Minibinder variants against an ABM domain-containing protein

The target is a bacterial ABM domain-containing protein.

Target sequence: MAGIVVVVAYRPKPGHEAELLELVRGRVPTLRKESLVTDRVPVIMRAKDGTIIEVSEWKSQQAIEEAHKNPRVLAMWDKFFSVCDCVPLKTVPEAETMFAGFEPIPTPPAEGMPTTEPLR

Starting binder sequence: SEEERQKAIAKSKEMQADLEELRREVKLAKAGGEGKTKYSAKQRRSKFNRARMRVLHLEGYVAWNGLSSEGIEELKKELAELEEELKNQ

Co-folded model of the target and the binder:
């Protein structure tokens, strides 16, 4: 069953930039604990205006649907709603250029999976 | 496929019903019936945000499967109208 790679842009509300960052870094780990996403390591980046963009992979459309019924996921999304707006990717100014460069945001390593890398 | 189209239609209808219920709640609150509403102002905002997330995910599904976006455009119009009403409650 093929996964679904998605790109999501989160525009922080004023004063909530640090909280949003921590929520985004915890998003895939939360979804992975609920078995809703693949083992793909997410890519997290920051635009100049503070918008945070995450690339991740859901296991399936069914997983996305199940997320809407999952109390832990709903609780996580409620926190997102208080600190940011989910915006169309095209509204991020960098997306208008041939080269869209962003500040990298480190991602947590995959939980529950042994790593073959000696460094973290 | 026909299965994918029927699934999108069913979800669209469910979401439309949810938005209609929320609109009735907002209208009651704005008419001075805040003590009579089923949901608090905070809960109405949460339900709106969750409904918007569902519509966004359905939009992705429809686009991914090459399905008609007409139902999505109607849902987004209803979301925009309801968002304005929520600002005024």
């Amino acid at each position: 069953m093929a996964g679904i790679v998605v790109v999501v842009a989160y525009r922080p509300k004023p004063g909530h930039e640090a909280e949003l960052l921590e929520l985004v870094r915890g998003r895939v780990p939360t979804l992975r604990k609920e078995s809703l996403v693949t083992d793909r390591v997410p890519v997290i980046m920051r635009a100049k205006d503070g918008t945070i963009i995450e690339v991740s992979e859901w296991k399936s459309q069914q997983a996305i649907e199940e997320a809407h019924k999952n109390p832990r996921v709903l609780a996580m999304w409620d926190k997102f709603f208080s600190v940011c707006d989910c915006v169309p990717l095209k509204t991020v100014p960098e997306a208008e250029t041939m080269f869209a460069g962003f500040e990298p945001i480190p991602t947590p390593p995959a939980e529950g999976m042994p790593t073959t890398e000696p460094l973290r | 496929s026909e299965e994918e189209r029927q699934k999108a239609i069913a979800k669209s209808k469910e979401m439309q019903a949810d938005l209609e219920e929320l609109r009735r709640e907002v209208k009651l609150a704005k008419a001075g019936g805040e003590g009579k509403t089923k949901y608090s102002a905070k809960q109405r905002r949460s339900k709106f945000n969750r409904a918007r997330m569902r519509v966004l995910h359905l939009e992705g599904y429809v686009a991914w499967n090459g399905l008609s976006s007409e139902g999505i455009e109607e849902l987004k119009k209803e979301l925009a109208e309801l968002e304005e009403e929520l600002k005024n409650q």

All structures and binding changes here are computational predictions, not measurements.

When it comes to the binder mutation R54T, predicted binding gets worse than for the starting design. R54 sits on binder helix 2 and rests against target H68. With threonine there, the model finds no reliable arrangement of the complex, so the new contacts are unknown. A short, branched side chain may be a poor substitute for the long arm of arginine. The starting design remains the current lead.

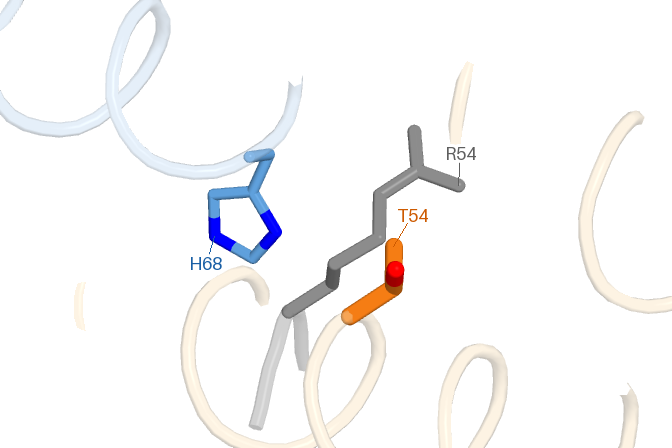
R54T beside target H68, with the old side chain in gray, the new one in orange and the target in blue. Each close-up shows one of several predicted models, with close polar atoms joined by dashes; the text counts only contacts that most of the models share.

With M53T in place, predicted binding is weaker than for the current lead. M53, on binder helix 2, lies against three target rings: H68, W77 and F81. The variant cannot be placed on the target with confidence. Methionine is long and flexible enough to fit among aromatic side chains, and threonine probably lacks that reach. M53 stays.

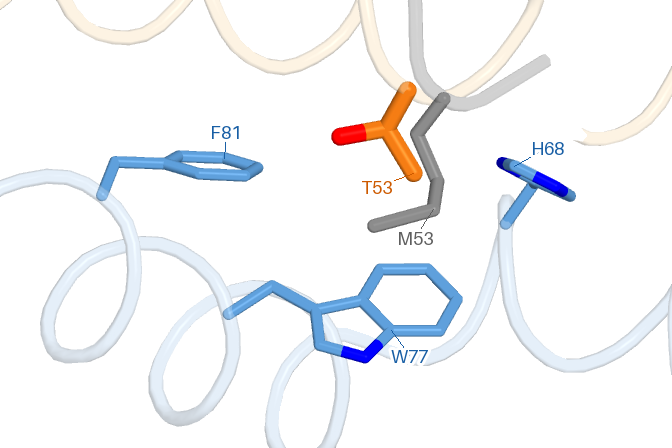
M53T with target H68, W77 and F81.

Basically, R54E leaves predicted binding where it is. Glutamate leans on target H68 as arginine does, while binder K11 loses its packing and salt bridge with target E65. Since reversing the charge makes little difference, side-chain length seems to matter more than charge at position 54. The mutation is not carried forward.

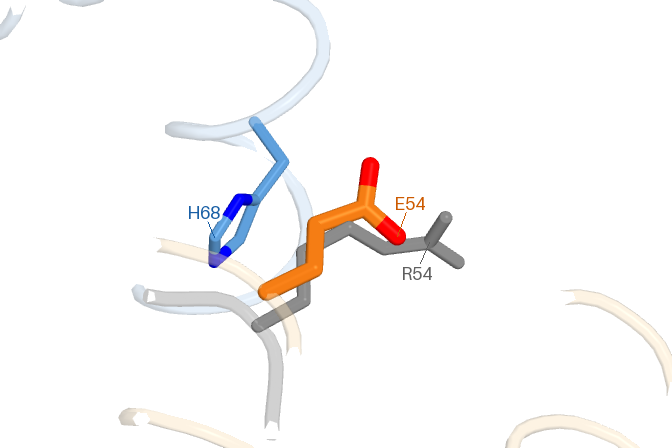
R54E with target H68.

The pair K11M and M53Q registers as little change in predicted affinity. On binder helix 1, M11 still touches target E65 but cannot form the salt bridge that lysine makes. On helix 2, Q53 keeps methionine's contacts with target H68, W77 and F81. Glutamine is uncharged and similar in length to methionine, which may be why it fits, although neither mutation is tested alone. The current lead is unchanged.

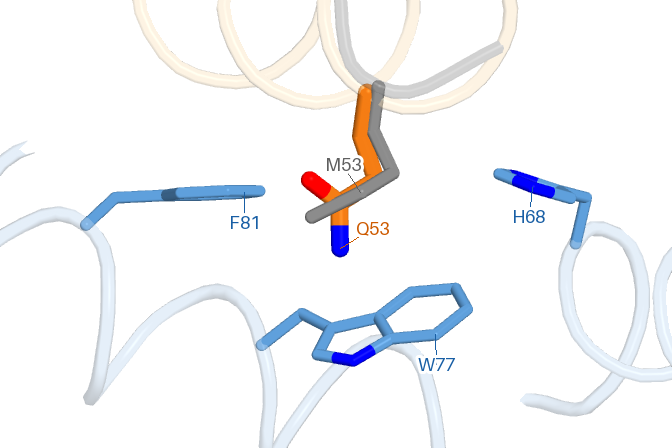
M53Q with target H68, W77 and F81.

As for N49L, predicted binding stays about level with the current lead. Both asparagine and leucine at this helix 2 position lie against target F81. Elsewhere, binder D18 comes close to the like charge of target E65, and binder K11 stops packing against that glutamate. Leucine should suit an aromatic neighbor, but any benefit may be offset by those shifts. N49 is retained.

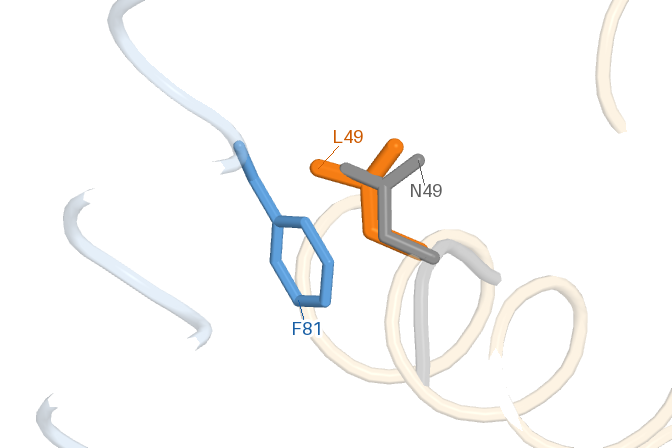
N49L with target F81.

With Y61Q in the binder, modelled binding is weaker than for the current lead. Binder Y61, on helix 2, rests against target Q61, which happens to share its number. The variant yields no trustworthy bound structure. A plausible reading is that the broad, rigid tyrosine ring offers a packing surface that a flexible amide cannot replace. The tyrosine stays.

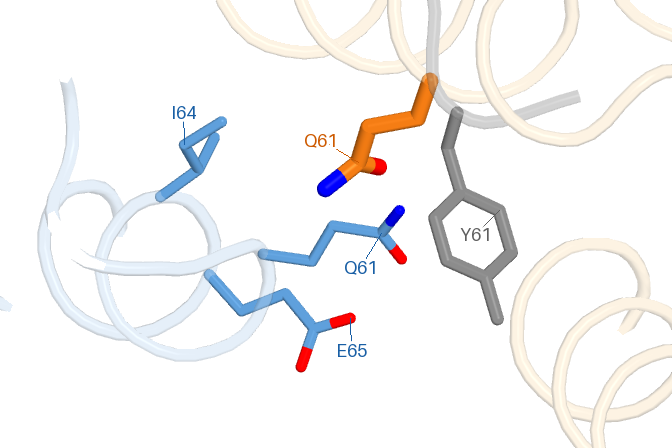
Binder Y61Q with target Q61, I64 and E65.

M53R pushes predicted binding sharply downward. Methionine here nestles among target H68, W77 and F81, whereas the arginine variant has no dependable placement on the target. Arginine has ample reach, so the likely trouble is fitting a larger, charged group into a mostly nonpolar site. Taken with the threonine and glutamine variants, this suggests a need for a neutral side chain of about methionine's length. The mutation is dropped.

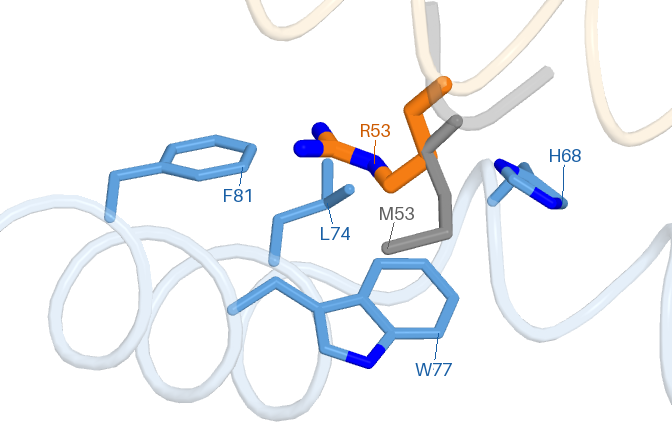
M53R with target H68, L74, W77 and F81.

S46T registers as a large gain in predicted affinity. Serine at this position on binder helix 2 only grazes target D78, and the same is true of threonine, so the contacts do not explain the result. Threonine keeps the hydroxyl and adds a methyl group, which might steady the local geometry, but that is conjecture. The S46T variant becomes the current lead.

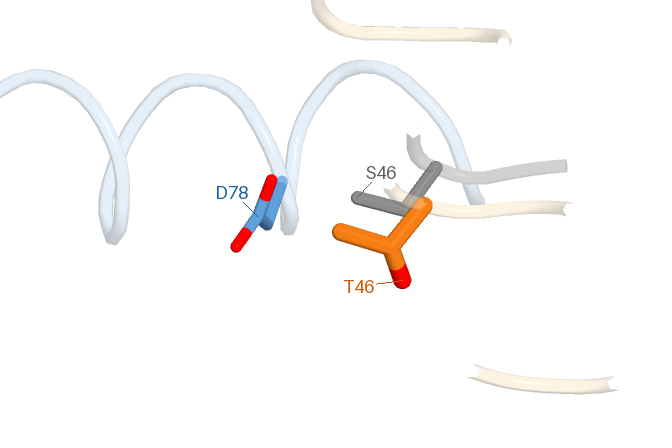
S46T with target D78.

When it comes to T46Y, predicted binding gets much worse. Tyrosine presses against target D78, which threonine only brushes, so more contact is no guarantee of a better interface. A bulky ring may crowd the site or screen the carboxylate from water without giving it a good polar partner. The current lead keeps T46.

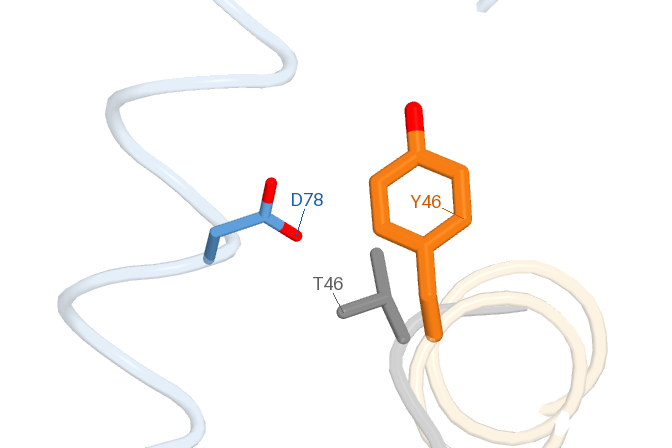
T46Y with target D78.

With K7H and R54T together, predicted binding is weaker than for the current lead. On binder helix 1, H7 replaces lysine's salt bridge to target E65 with a hydrogen bond and packing, and binder K11 also loses its salt bridge to E65. On helix 2, T54 hydrogen-bonds to target H68 where arginine packs against it. R54T is unfavorable alone in the starting design and may be contributing again, but the lost charge pairs could matter too. Neither mutation is kept.

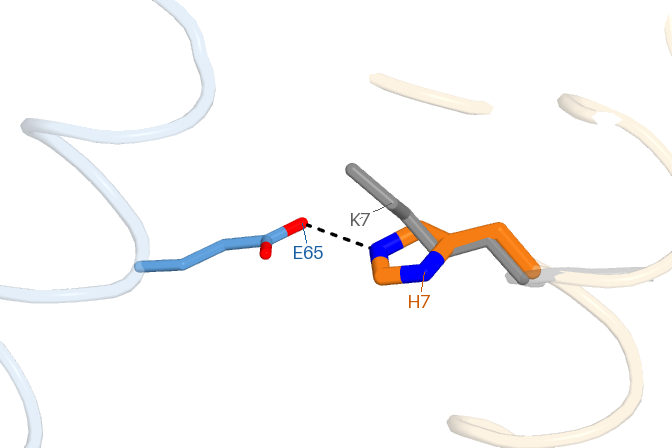
K7H with target E65.

Basically, R54K moves predicted binding neither up nor down. Lysine lies against target H68 just as arginine does. Arginine, glutamate and lysine all begin with an unbranched run of methylene groups, which threonine lacks, and that stretch may be what suits the histidine ring. The current lead stays as it is.

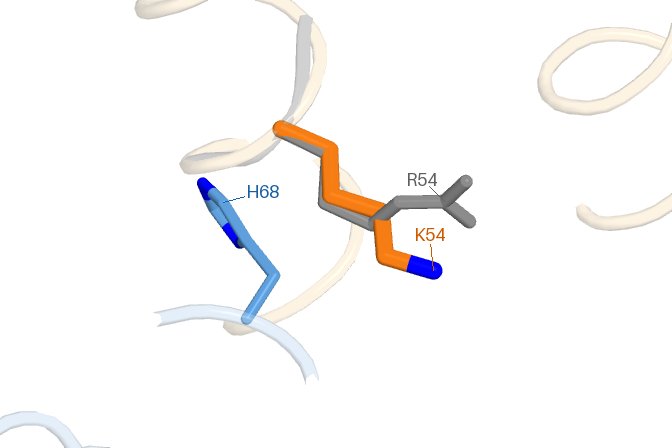
R54K with target H68.

The combination of R50T and R54K registers as a gain in predicted affinity. On binder helix 2, R50 touches target L74 and forms a salt bridge with target D78, while T50 keeps only the L74 contact. K54 preserves the packing against target H68, although binder M53 loses its own contact with that ring. Meanwhile, target D78 finds new partners: binder T46 packs against it and hydrogen-bonds to it, and binder N49 also forms a hydrogen bond to it.

Because R54K alone makes little difference on the same background, R50T is the likelier source of the gain, though the two could cooperate. Removing the long arginine may let the smaller polar side chains close in on the aspartate. Both mutations pass into the current lead.

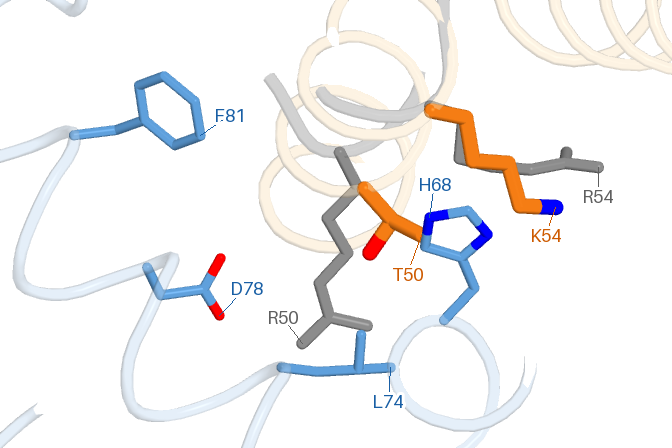
R50T and R54K with target H68, L74, D78 and F81.

As for W64R, predicted binding gets better. Tryptophan at this position on binder helix 2 makes no consistent contact with the target. Arginine reaches target I4, on a strand, and hydrogen-bonds to target Q61. Its flexible hydrocarbon stem and polar tip seem well matched to a spot with both a nonpolar and a polar neighbor. The gain comes even though binder K11 loses its packing and salt bridge with target E65. This variant becomes the current lead.

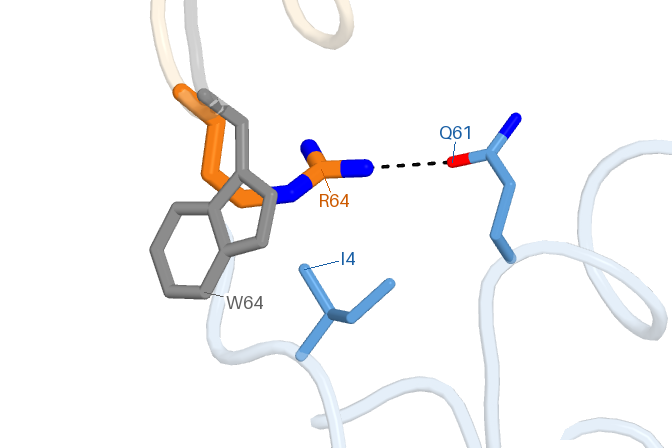
W64R with target I4 and Q61.

With I72V in place, predicted binding is about the same as for the current lead. The position is on binder helix 3, and neither isoleucine nor valine engages the target in any lasting way. Trimming one carbon from a side chain outside the interface would be expected to do little. I72 is retained.

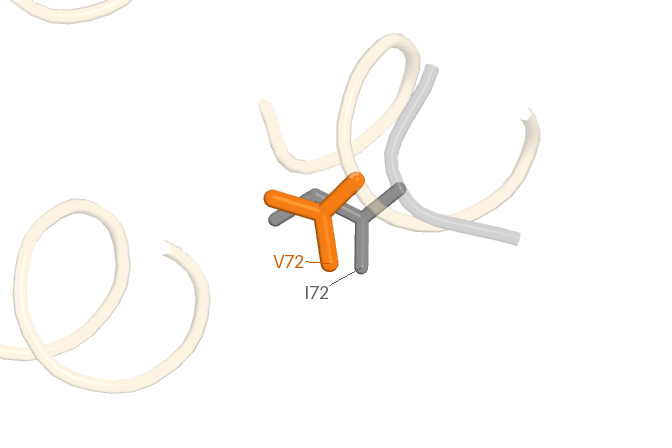
I72V, with no target residue near enough to be drawn.

Together, N49R and R52M push predicted binding steeply downward. Both are on binder helix 2. R49 trades asparagine's hydrogen bond to target D78 for a salt bridge and still touches target F81. M52 lies against F81, as R52 does in the current lead, and binder T46 stops packing against D78. A long arginine at 49 may disturb the close polar arrangement around the aspartate, but the loss cannot be assigned to either mutation alone. Both are dropped.

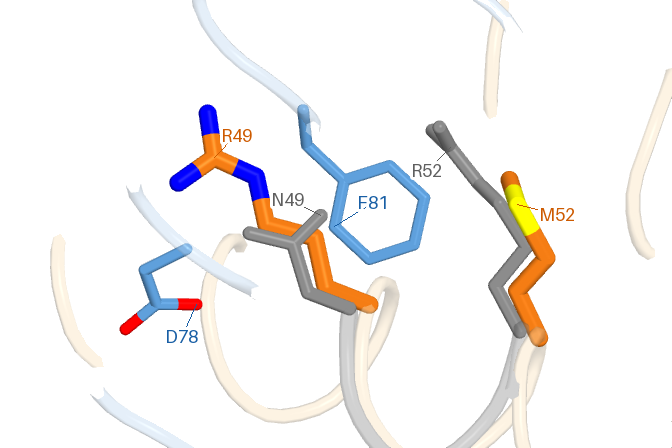
N49R and R52M with target D78 and F81.

The pair K7Y and R64T registers as no clear change in predicted affinity. On binder helix 1, Y7 gives up the salt bridge to target E65 but packs against and hydrogen-bonds to both target Q61 and E65. On helix 2, T64 loses arginine's contacts with target I4 and Q61. Binder K11 also regains its salt bridge to E65. The gains on one helix may balance the losses on the other. The current lead keeps K7 and R64.

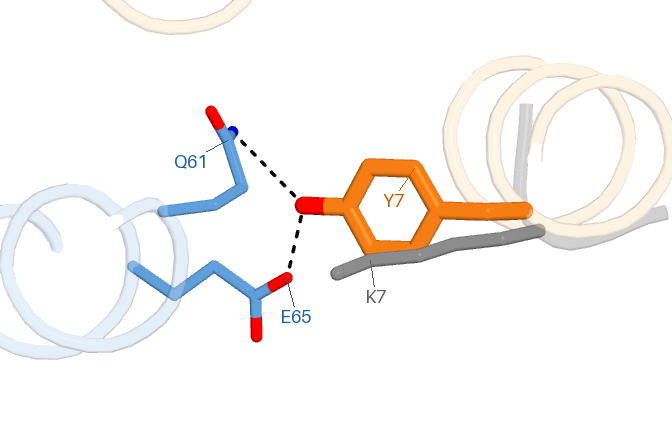
K7Y with target Q61 and E65.

When it comes to K7A, predicted binding stays about where it is. Alanine removes the salt bridge between binder helix 1 and target E65 and makes no stable contact of its own. That charge pair therefore appears to add little, as is common for salt bridges open to water. The mutation is not carried forward.

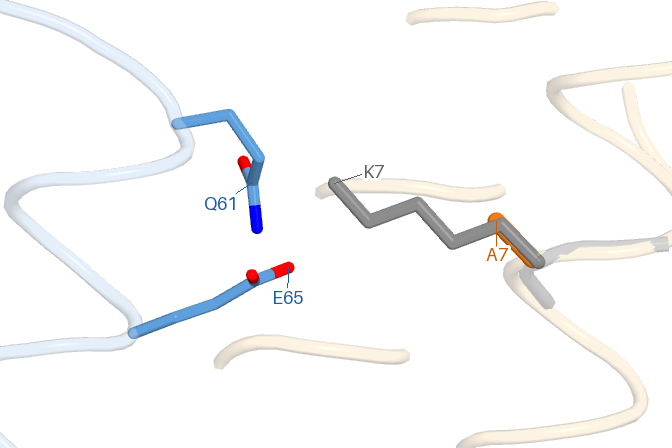
K7A with target Q61 and E65.

The best design overall carries S46T, R50T, R54K and W64R. Its predicted binding is far better than that of the starting design, and its interface is modelled with confidence.

Final binder sequence: SEEERQKAIAKSKEMQADLEELRREVKLAKAGGEGKTKYSAKQRRTKFNTARMKVLHLEGYVARNGLSSEGIEELKKELAELEEELKNQ

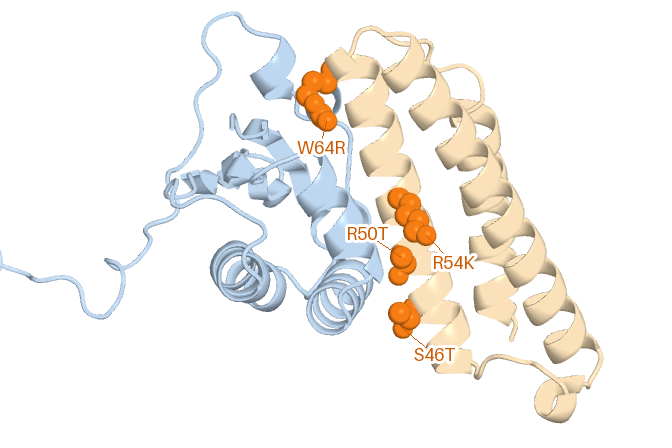
The whole final complex, with the target in pale blue, the binder in pale orange and the side chains that differ from the start as orange spheres.

The predictions favor a binder that meets this target mainly through helix 2. At the center, binder M53 lies against target W77 and F81, and the position appears to need a neutral, flexible side chain of similar length. Binder H57 contacts target I64, H68 and W77, and binder L56 touches target C86, though neither is varied. Binder position 54 favors a long side chain of either charge against target H68, and position 61 prefers tyrosine to glutamine. At binder position 64, arginine reaches target I4 and Q61 and fares better than tryptophan.

Around target D78, the predictions favor compact polar binder residues: T46 and N49 as hydrogen-bond partners, with T50 resting against target L74. Salt bridges are a poor guide here, since those to target E65 appear dispensable and the best design has none to D78. The binder changes to avoid, by these predictions, are threonine at 53 or 54, arginine at 53, tyrosine at 46, glutamine at 61, and the combination of N49R with R52M.